Shaping a nanobody against a DUF4157 domain-containing protein

An arginine in a loop of the target sits among methionine, histidine and proline side chains of the starting nanobody and forms a salt bridge with one of its aspartates. The target is a DUF4157 domain-containing protein from Bacteroidota, possibly a single domain of it.

Target sequence: MRFKGFLLNIPSLWVDGMALFPFILSRRKTPSRYFLNHERIHLKQQLELGLVIFYVWYFVEYLIRLAQYRKHYLAYLHISFEKEAYTHERDLGYLRKRRFCAWWKYL

Starting nanobody: DVQLVESGGGLVQPGGSLRLSCVASGFTFEYYMMGWVRQAPGKGLEWVSDIGVFGGTHYADSVKGRFAISRDNAKNTLYLQMNRLKPEDTAVYYCARHSSKHKWDPLESIEIAGQGTQVTVSS

Here is the predicted structure of the unmutated complex.
Amino acid sequence: MRFKGFLLNIPSLWVDGMALFPFILSRRKTPSRYFLNHERIHLKQQLELGLVIFYVWYFVEYLIRLAQYRKHYLAYLHISFEKEAYTHERDLGYLRKRRFCAWWKYL
Amino acid sequence: DVQLVESGGGLVQPGGSLRLSCVASGFTFEYYMMGWVRQAPGKGLEWVSDIGVFGGTHYADSVKGRFAISRDNAKNTLYLQMNRLKPEDTAVYYCARHSSKHKWDPLESIEIAGQGTQVTVSS
């Protein structure tokens, strides 16, 4: 049985959604299965690194990508964690076959 | 200014193949998830396939194994190779650009679509 996270509906959330292990925070009350899959990939990443290290790495990588690409959206997409999640978000079976620290391949 | 122009549709016998093309202009093609949706006569829109910014591909169950989506970022072109076509594949096929919200449901995230190309699979 795979851990799926605890869904919290937060209508005032400043983003559409985010993963904060063990929780998935969603602005929408009934998020789509693709949204949940995307955020569950982030839960695995957070479990592998720990929550604090995950977000520190996320922010540092964001700054590196921002210097590289000079555009917020492109920098965001190329963060290794996001690159993994967006690549596989529509593959609902991905987490069953995901290898440990798969995000490393997306650096 | 943003345009998506589909081509490659036509009449084909069951079991046949077609390759659809979609040429994009007016935006930076490589920044967007692109996809195909279709509308059969008298029906609503049906999601067919999409391809992500990084090349990941996904398909509706009804076309999985028969259709192949691809993109050429250098040519600003999206493709759909359709094999083993069935009469139920008859529809107008639309090239679609997804919003940055594409982690939601596929039809919900479509923000721009082309004029469509007719595919008819004759029984």

All structures and outcomes here are computed predictions, and none has been checked by experiment. Residues are numbered sequentially along each chain, without an antibody numbering scheme.

That arginine is target R90, and its binder partners are M33, D50, H58 and P106. Elsewhere, binder Y31 and F54 rest on a helical surface around target L74 and L77, while the binder's long third loop reaches target R28, S32 and F35. Each variant is made from the best design so far and is carried forward only if it ranks higher.

The first substitution, K103Q, replaces a lysine that lies against target F35 and H38 and hydrogen-bonds through its backbone to target S32. The predicted effect on binding is neutral. Glutamine keeps those contacts and adds hydrogen bonds to H38 and, backbone to backbone, F35, while binder H58 loses target D91. The new bonds may only repay the cost of taking polar groups out of water.

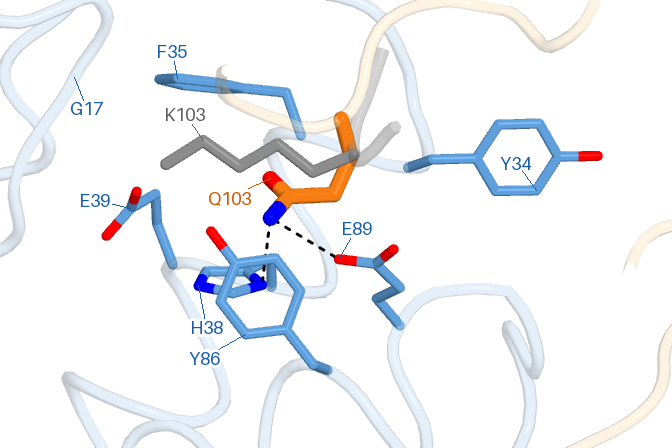
K103Q, with the old side chain in gray, the new one in orange, and target residues including F35 and H38 in blue. Only one of the repeated predictions is pictured each time, with dashes for its possible hydrogen bonds; the text counts only contacts that most of the models share.

W104D puts a small acid in place of a tryptophan resting on target R28 and F35. This binder is a stronger predicted hit, and D104 is kept. The pose shifts, and the aspartate meets target S32 and R33, forming a salt bridge with R33 and a hydrogen bond to its backbone. Binder E30 gains target L74 and binder H102 bonds to S32, while binder S100 and P106 loosen from target Y73 and Y34. Charge pairing probably suits this arginine-rich edge better than aromatic bulk does.

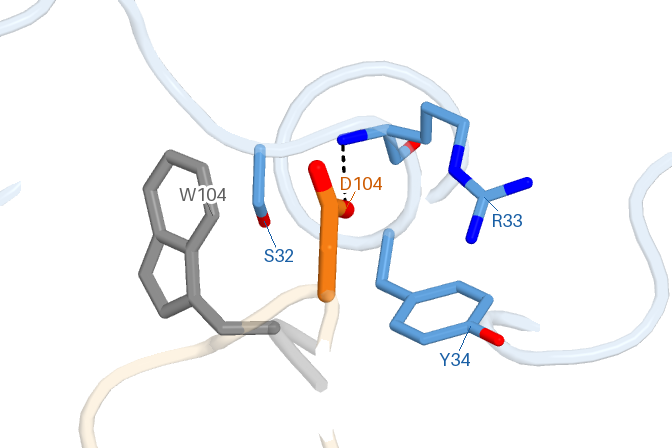
W104D beside target S32, R33 and Y34, with the old binder laid onto the new pose.

The next variant combines F54H and H102W. Binder F54 now covers target L77, H78, K83 and Y86, while binder H102 touches target F35 and hydrogen-bonds to E89 and, through its backbone, R28 and S32. The modelled effect on binding is negative. No reliable pose emerges, so the loss cannot be assigned to either substitution.

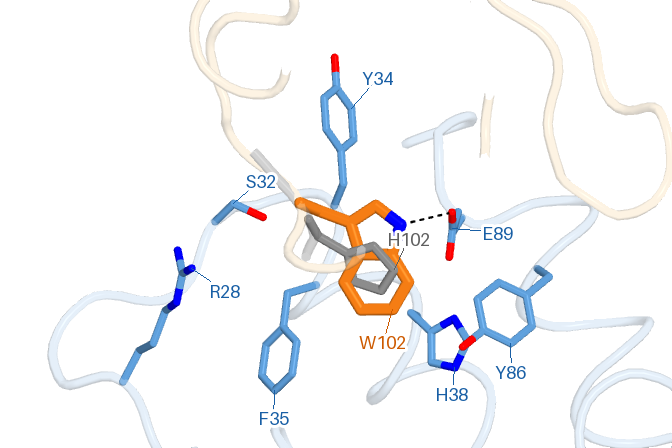
H102W among target R28, S32, F35 and E89.

F54K and H58Y together replace that same phenylalanine and a histidine lying against target R90. Their computed effect on binding is strongly detrimental, and the complex cannot be placed with confidence. A charge on the partly hydrophobic patch around target L77 is a plausible cause, though H58Y may contribute.

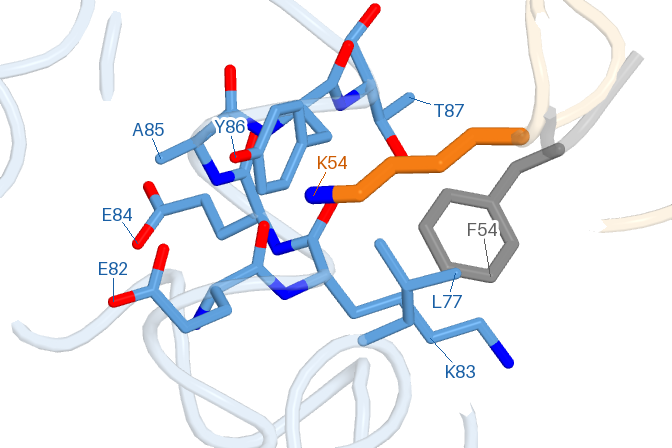
F54K near target L77, K83 and Y86, with the variant laid onto the earlier design's pose.

Y31N exchanges a ring that contacts target Y73 and L74 for a short amide. The binder is a weaker predicted hit than the best design so far. Its pose is too uncertain to read, but a polar amide may be a poor neighbor for these largely nonpolar side chains.

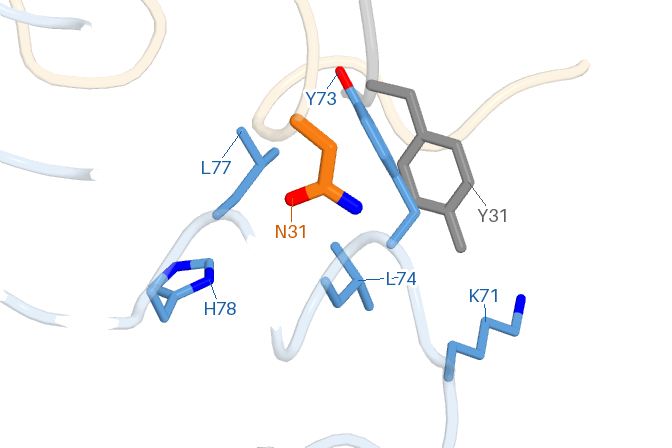
Y31N beside target Y73 and L74.

M33Y enlarges the methionine that leans on target R90. The expected effect on binding is negative. Tyrosine still touches R90 and adds a hydrogen bond to target E89, so the contacts do not explain the loss. Perhaps a rigid ring fits less comfortably than a flexible chain.

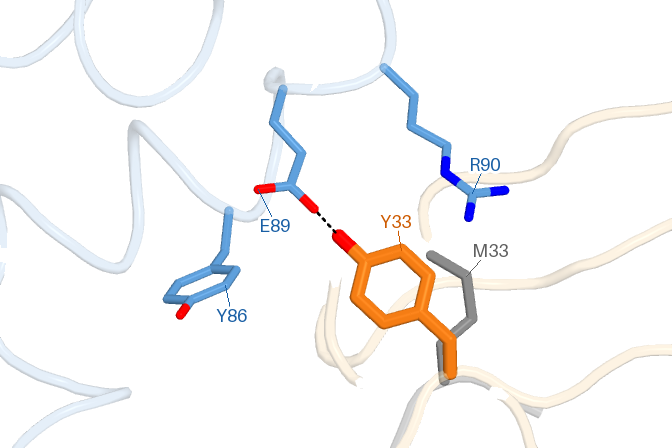
M33Y with target Y86, E89 and R90.

F54D, made alone, swaps the ring spanning target L77, H78, K83 and Y86 for a carboxylate. The predicted effect on binding is severely detrimental, and no dependable pose results. Even with target K83 nearby as a possible partner for an acid, this patch appears to need a broad nonpolar surface.

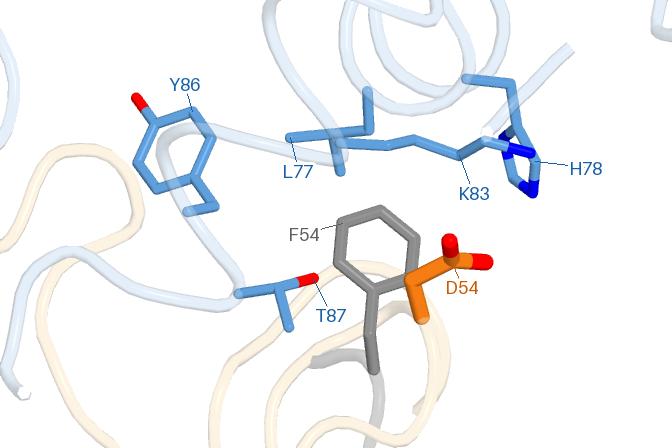
F54D among target L77, H78, K83 and Y86.

E30L replaces a glutamate that touches target L74. The modelled binder is a comparable hit to the best design so far, so E30 stays. Leucine makes the same contact, which suggests that extra hydrophobicity gains little here.

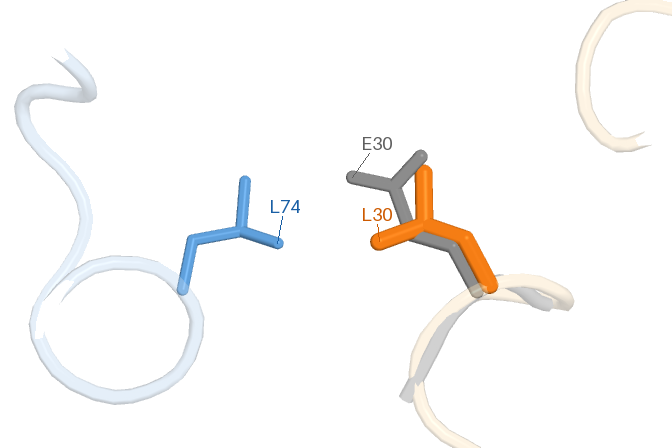
E30L next to target L74.

M33R puts a positive charge in place of the methionine beside target R90. The computed effect on binding is negative. The new arginine sits close to R90, and repulsion between them is the likely cost.

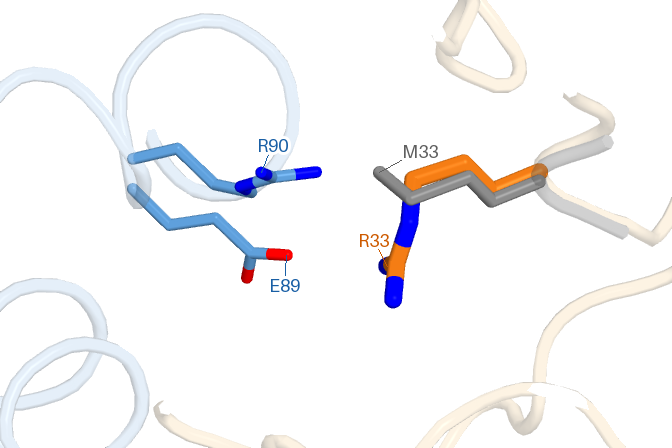
M33R with target E89 and R90.

G56N adds a side chain where glycine has no consistent contact with the target. The predicted effect on binding is favorable, and N56 is carried forward. Asparagine settles against target T87 and hydrogen-bonds to its backbone, apparently extending the interface without disturbing the rest.

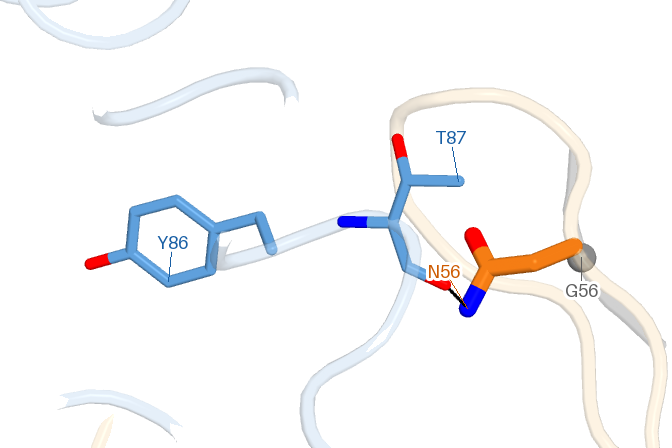
G56N beside target Y86 and T87.

D104T removes the acid that touches target S32 and pairs with target R33. This binder is a weaker predicted hit than the best design so far. Threonine only grazes the target, and the pose shifts. Binder H102 loses target Y34, F35 and its bond to E89, while binder K103 and P106 pick up contacts. The salt bridge seems to hold the whole loop in position.

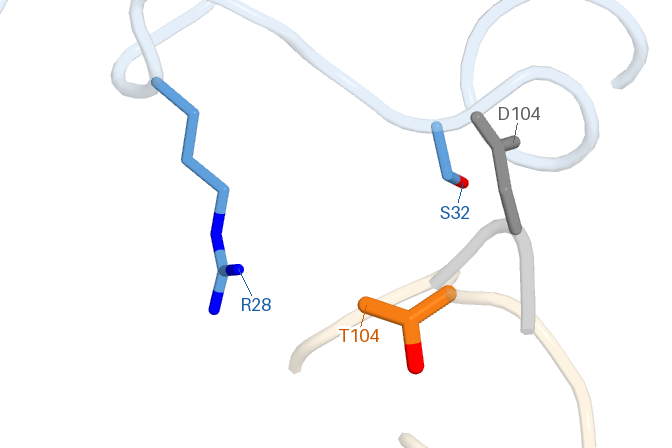
D104T near target R28 and S32, with the old binder laid onto the new pose.

D104E lengthens the same partner of target R33 while keeping its charge. The modelled effect on binding is neutral, and D104 stays. Glutamate preserves both the salt bridge and the hydrogen bond to the R33 backbone. Taken with tryptophan and threonine, this suggests that charge matters more than exact length.

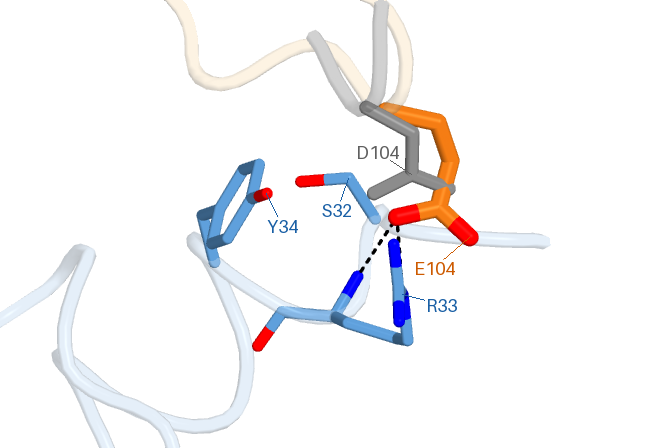
D104E with target S32, R33 and Y34.

Y31A trims the tyrosine on target Y73 and L74 to a methyl group. The expected effect on binding is neutral, so Y31 remains. Alanine still reaches Y73, though not L74. The ring therefore looks dispensable, and the earlier loss with asparagine more likely reflects polarity or shape than missing bulk.

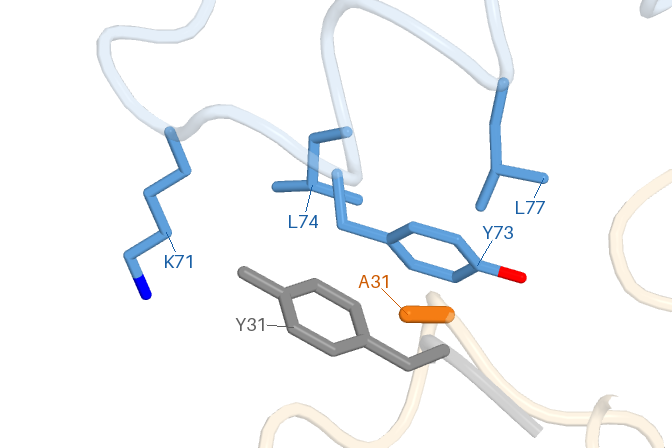
Y31A near target K71, Y73, L74 and L77.

V53G removes a side chain that only brushes target L77. The binder is predicted to be a far weaker hit than the best design so far. Glycine makes no lasting contact, and neighboring binder F54 loses its hold on L77. Valine probably braces the loop that presents F54, a role that its own light contact would not reveal.

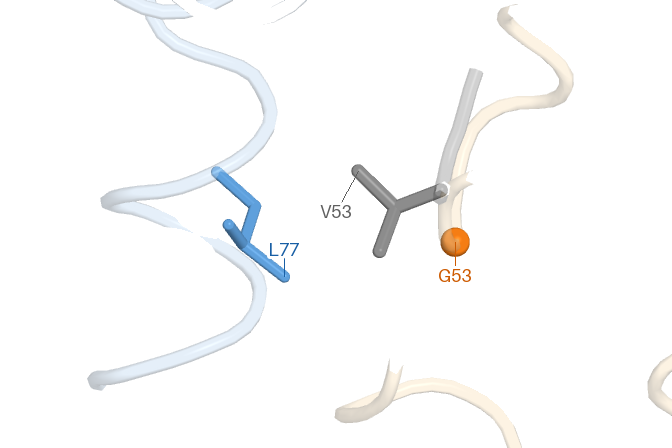
V53G beside target L77.

E30R reverses the charge of the glutamate resting on target L74. The computed effect on binding is negative. Arginine finds no stable partner. Since leucine is tolerated, losing the acid is an unlikely explanation, and the positive charge or longer chain may be responsible.

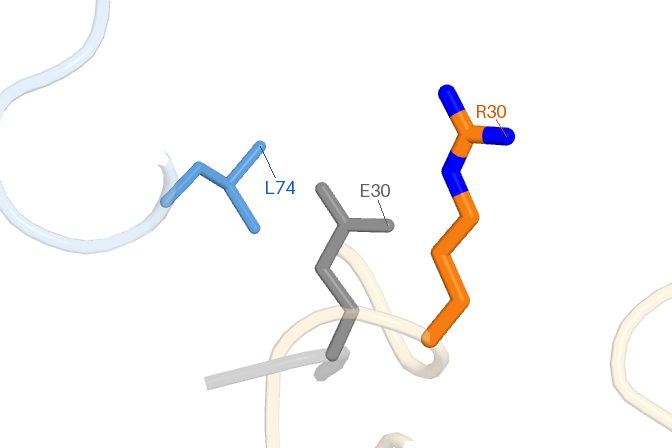
E30R next to target L74.

E30V gives the same neighbor of target L74 a short, branched side chain. The predicted effect on binding is neutral, and E30 again stays. Valine only skims target L74 and L77, so close packing at this position appears optional.

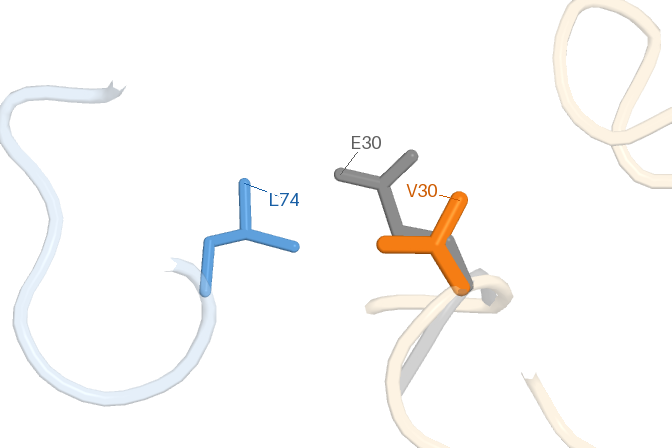
E30V next to target L74.

K101E and K103Y replace two lysines, the first in slight contact with target D16 and the second now close to the like charge of target R28. This binder is a stronger modelled hit than the best design so far, and both substitutions are kept. E101 forms a salt bridge with R28, despite lying near acidic D16. Y103 rests against R28 and hydrogen-bonds to it, and the backbone of binder H102 bonds to it too. Turning repulsion into attraction probably explains the gain, though the credit belongs to the pair.

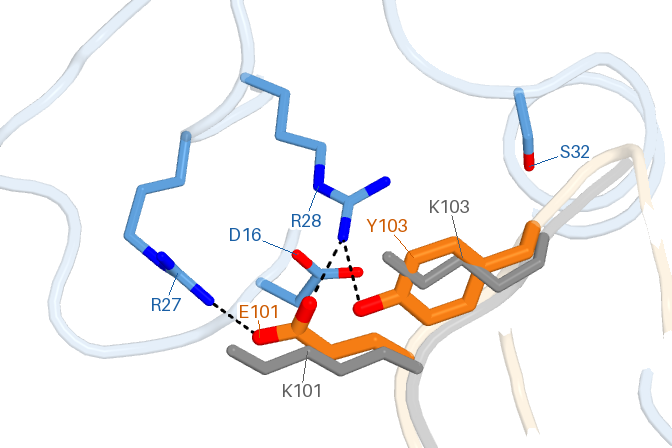
K101E and K103Y with target D16, R27, R28 and S32.

Y103A removes the new tyrosine's ring and hydroxyl from target R28. The expected effect on binding is negative. Alanine lightly touches target S32 and Y34, and binder H102 loses its backbone bond to R28. Binder E101 is no longer close to target D16, but any relief seems too small to compensate. The tyrosine thus appears to contribute in its own right.

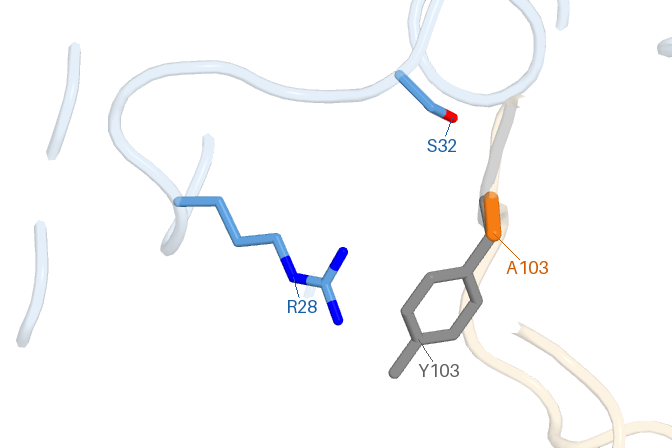
Y103A near target R28 and S32.

S100L enlarges a serine that scarcely reaches target Y73. The predicted effect on binding is favorable, and L100 is kept. Leucine lies against the Y73 side chain, probably covering nonpolar surface that serine leaves exposed.

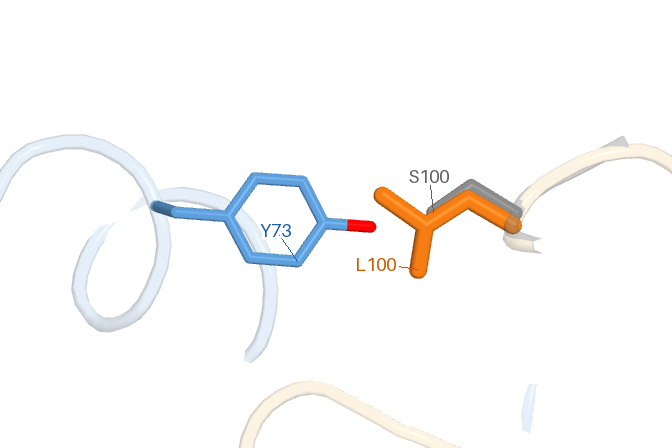
S100L beside target Y73.

The best design overall carries G56N, S100L, K101E, K103Y and W104D. It ranks far above the start in predicted binding, and its interface is modelled with confidence.

Final nanobody: DVQLVESGGGLVQPGGSLRLSCVASGFTFEYYMMGWVRQAPGKGLEWVSDIGVFGNTHYADSVKGRFAISRDNAKNTLYLQMNRLKPEDTAVYYCARHSLEHYDDPLESIEIAGQGTQVTVSS

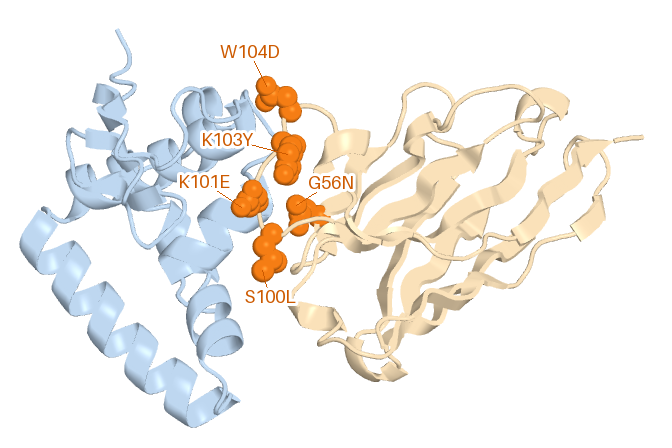
The final complex, with the target in pale blue, the binder in pale orange, and the side chains that differ from the start as orange spheres.

Against this target, the predictions favor a third loop that complements the arginines. That means an acid at binder position 104, either aspartate or glutamate, for target R33, and binder E101 with Y103 for target R28. Between them, binder H102 reaches target Y34, F35 and E89. On the helical surface, they favor nonpolar side chains: binder F54, supported by V53, over target L77, H78, K83 and Y86, and binder L100 on target Y73. Binder N56 adds an amide for the backbone of target T87, while binder D50 and H58 continue to engage target R90.

Binder positions 30 and 31 are more permissive, accepting leucine or valine at the first and alanine at the second. The predictions argue against a charge at binder position 54, glycine at 53, arginine at 30 or 33, tyrosine at 33, asparagine at 31, alanine at 103, and loss of the acid at 104.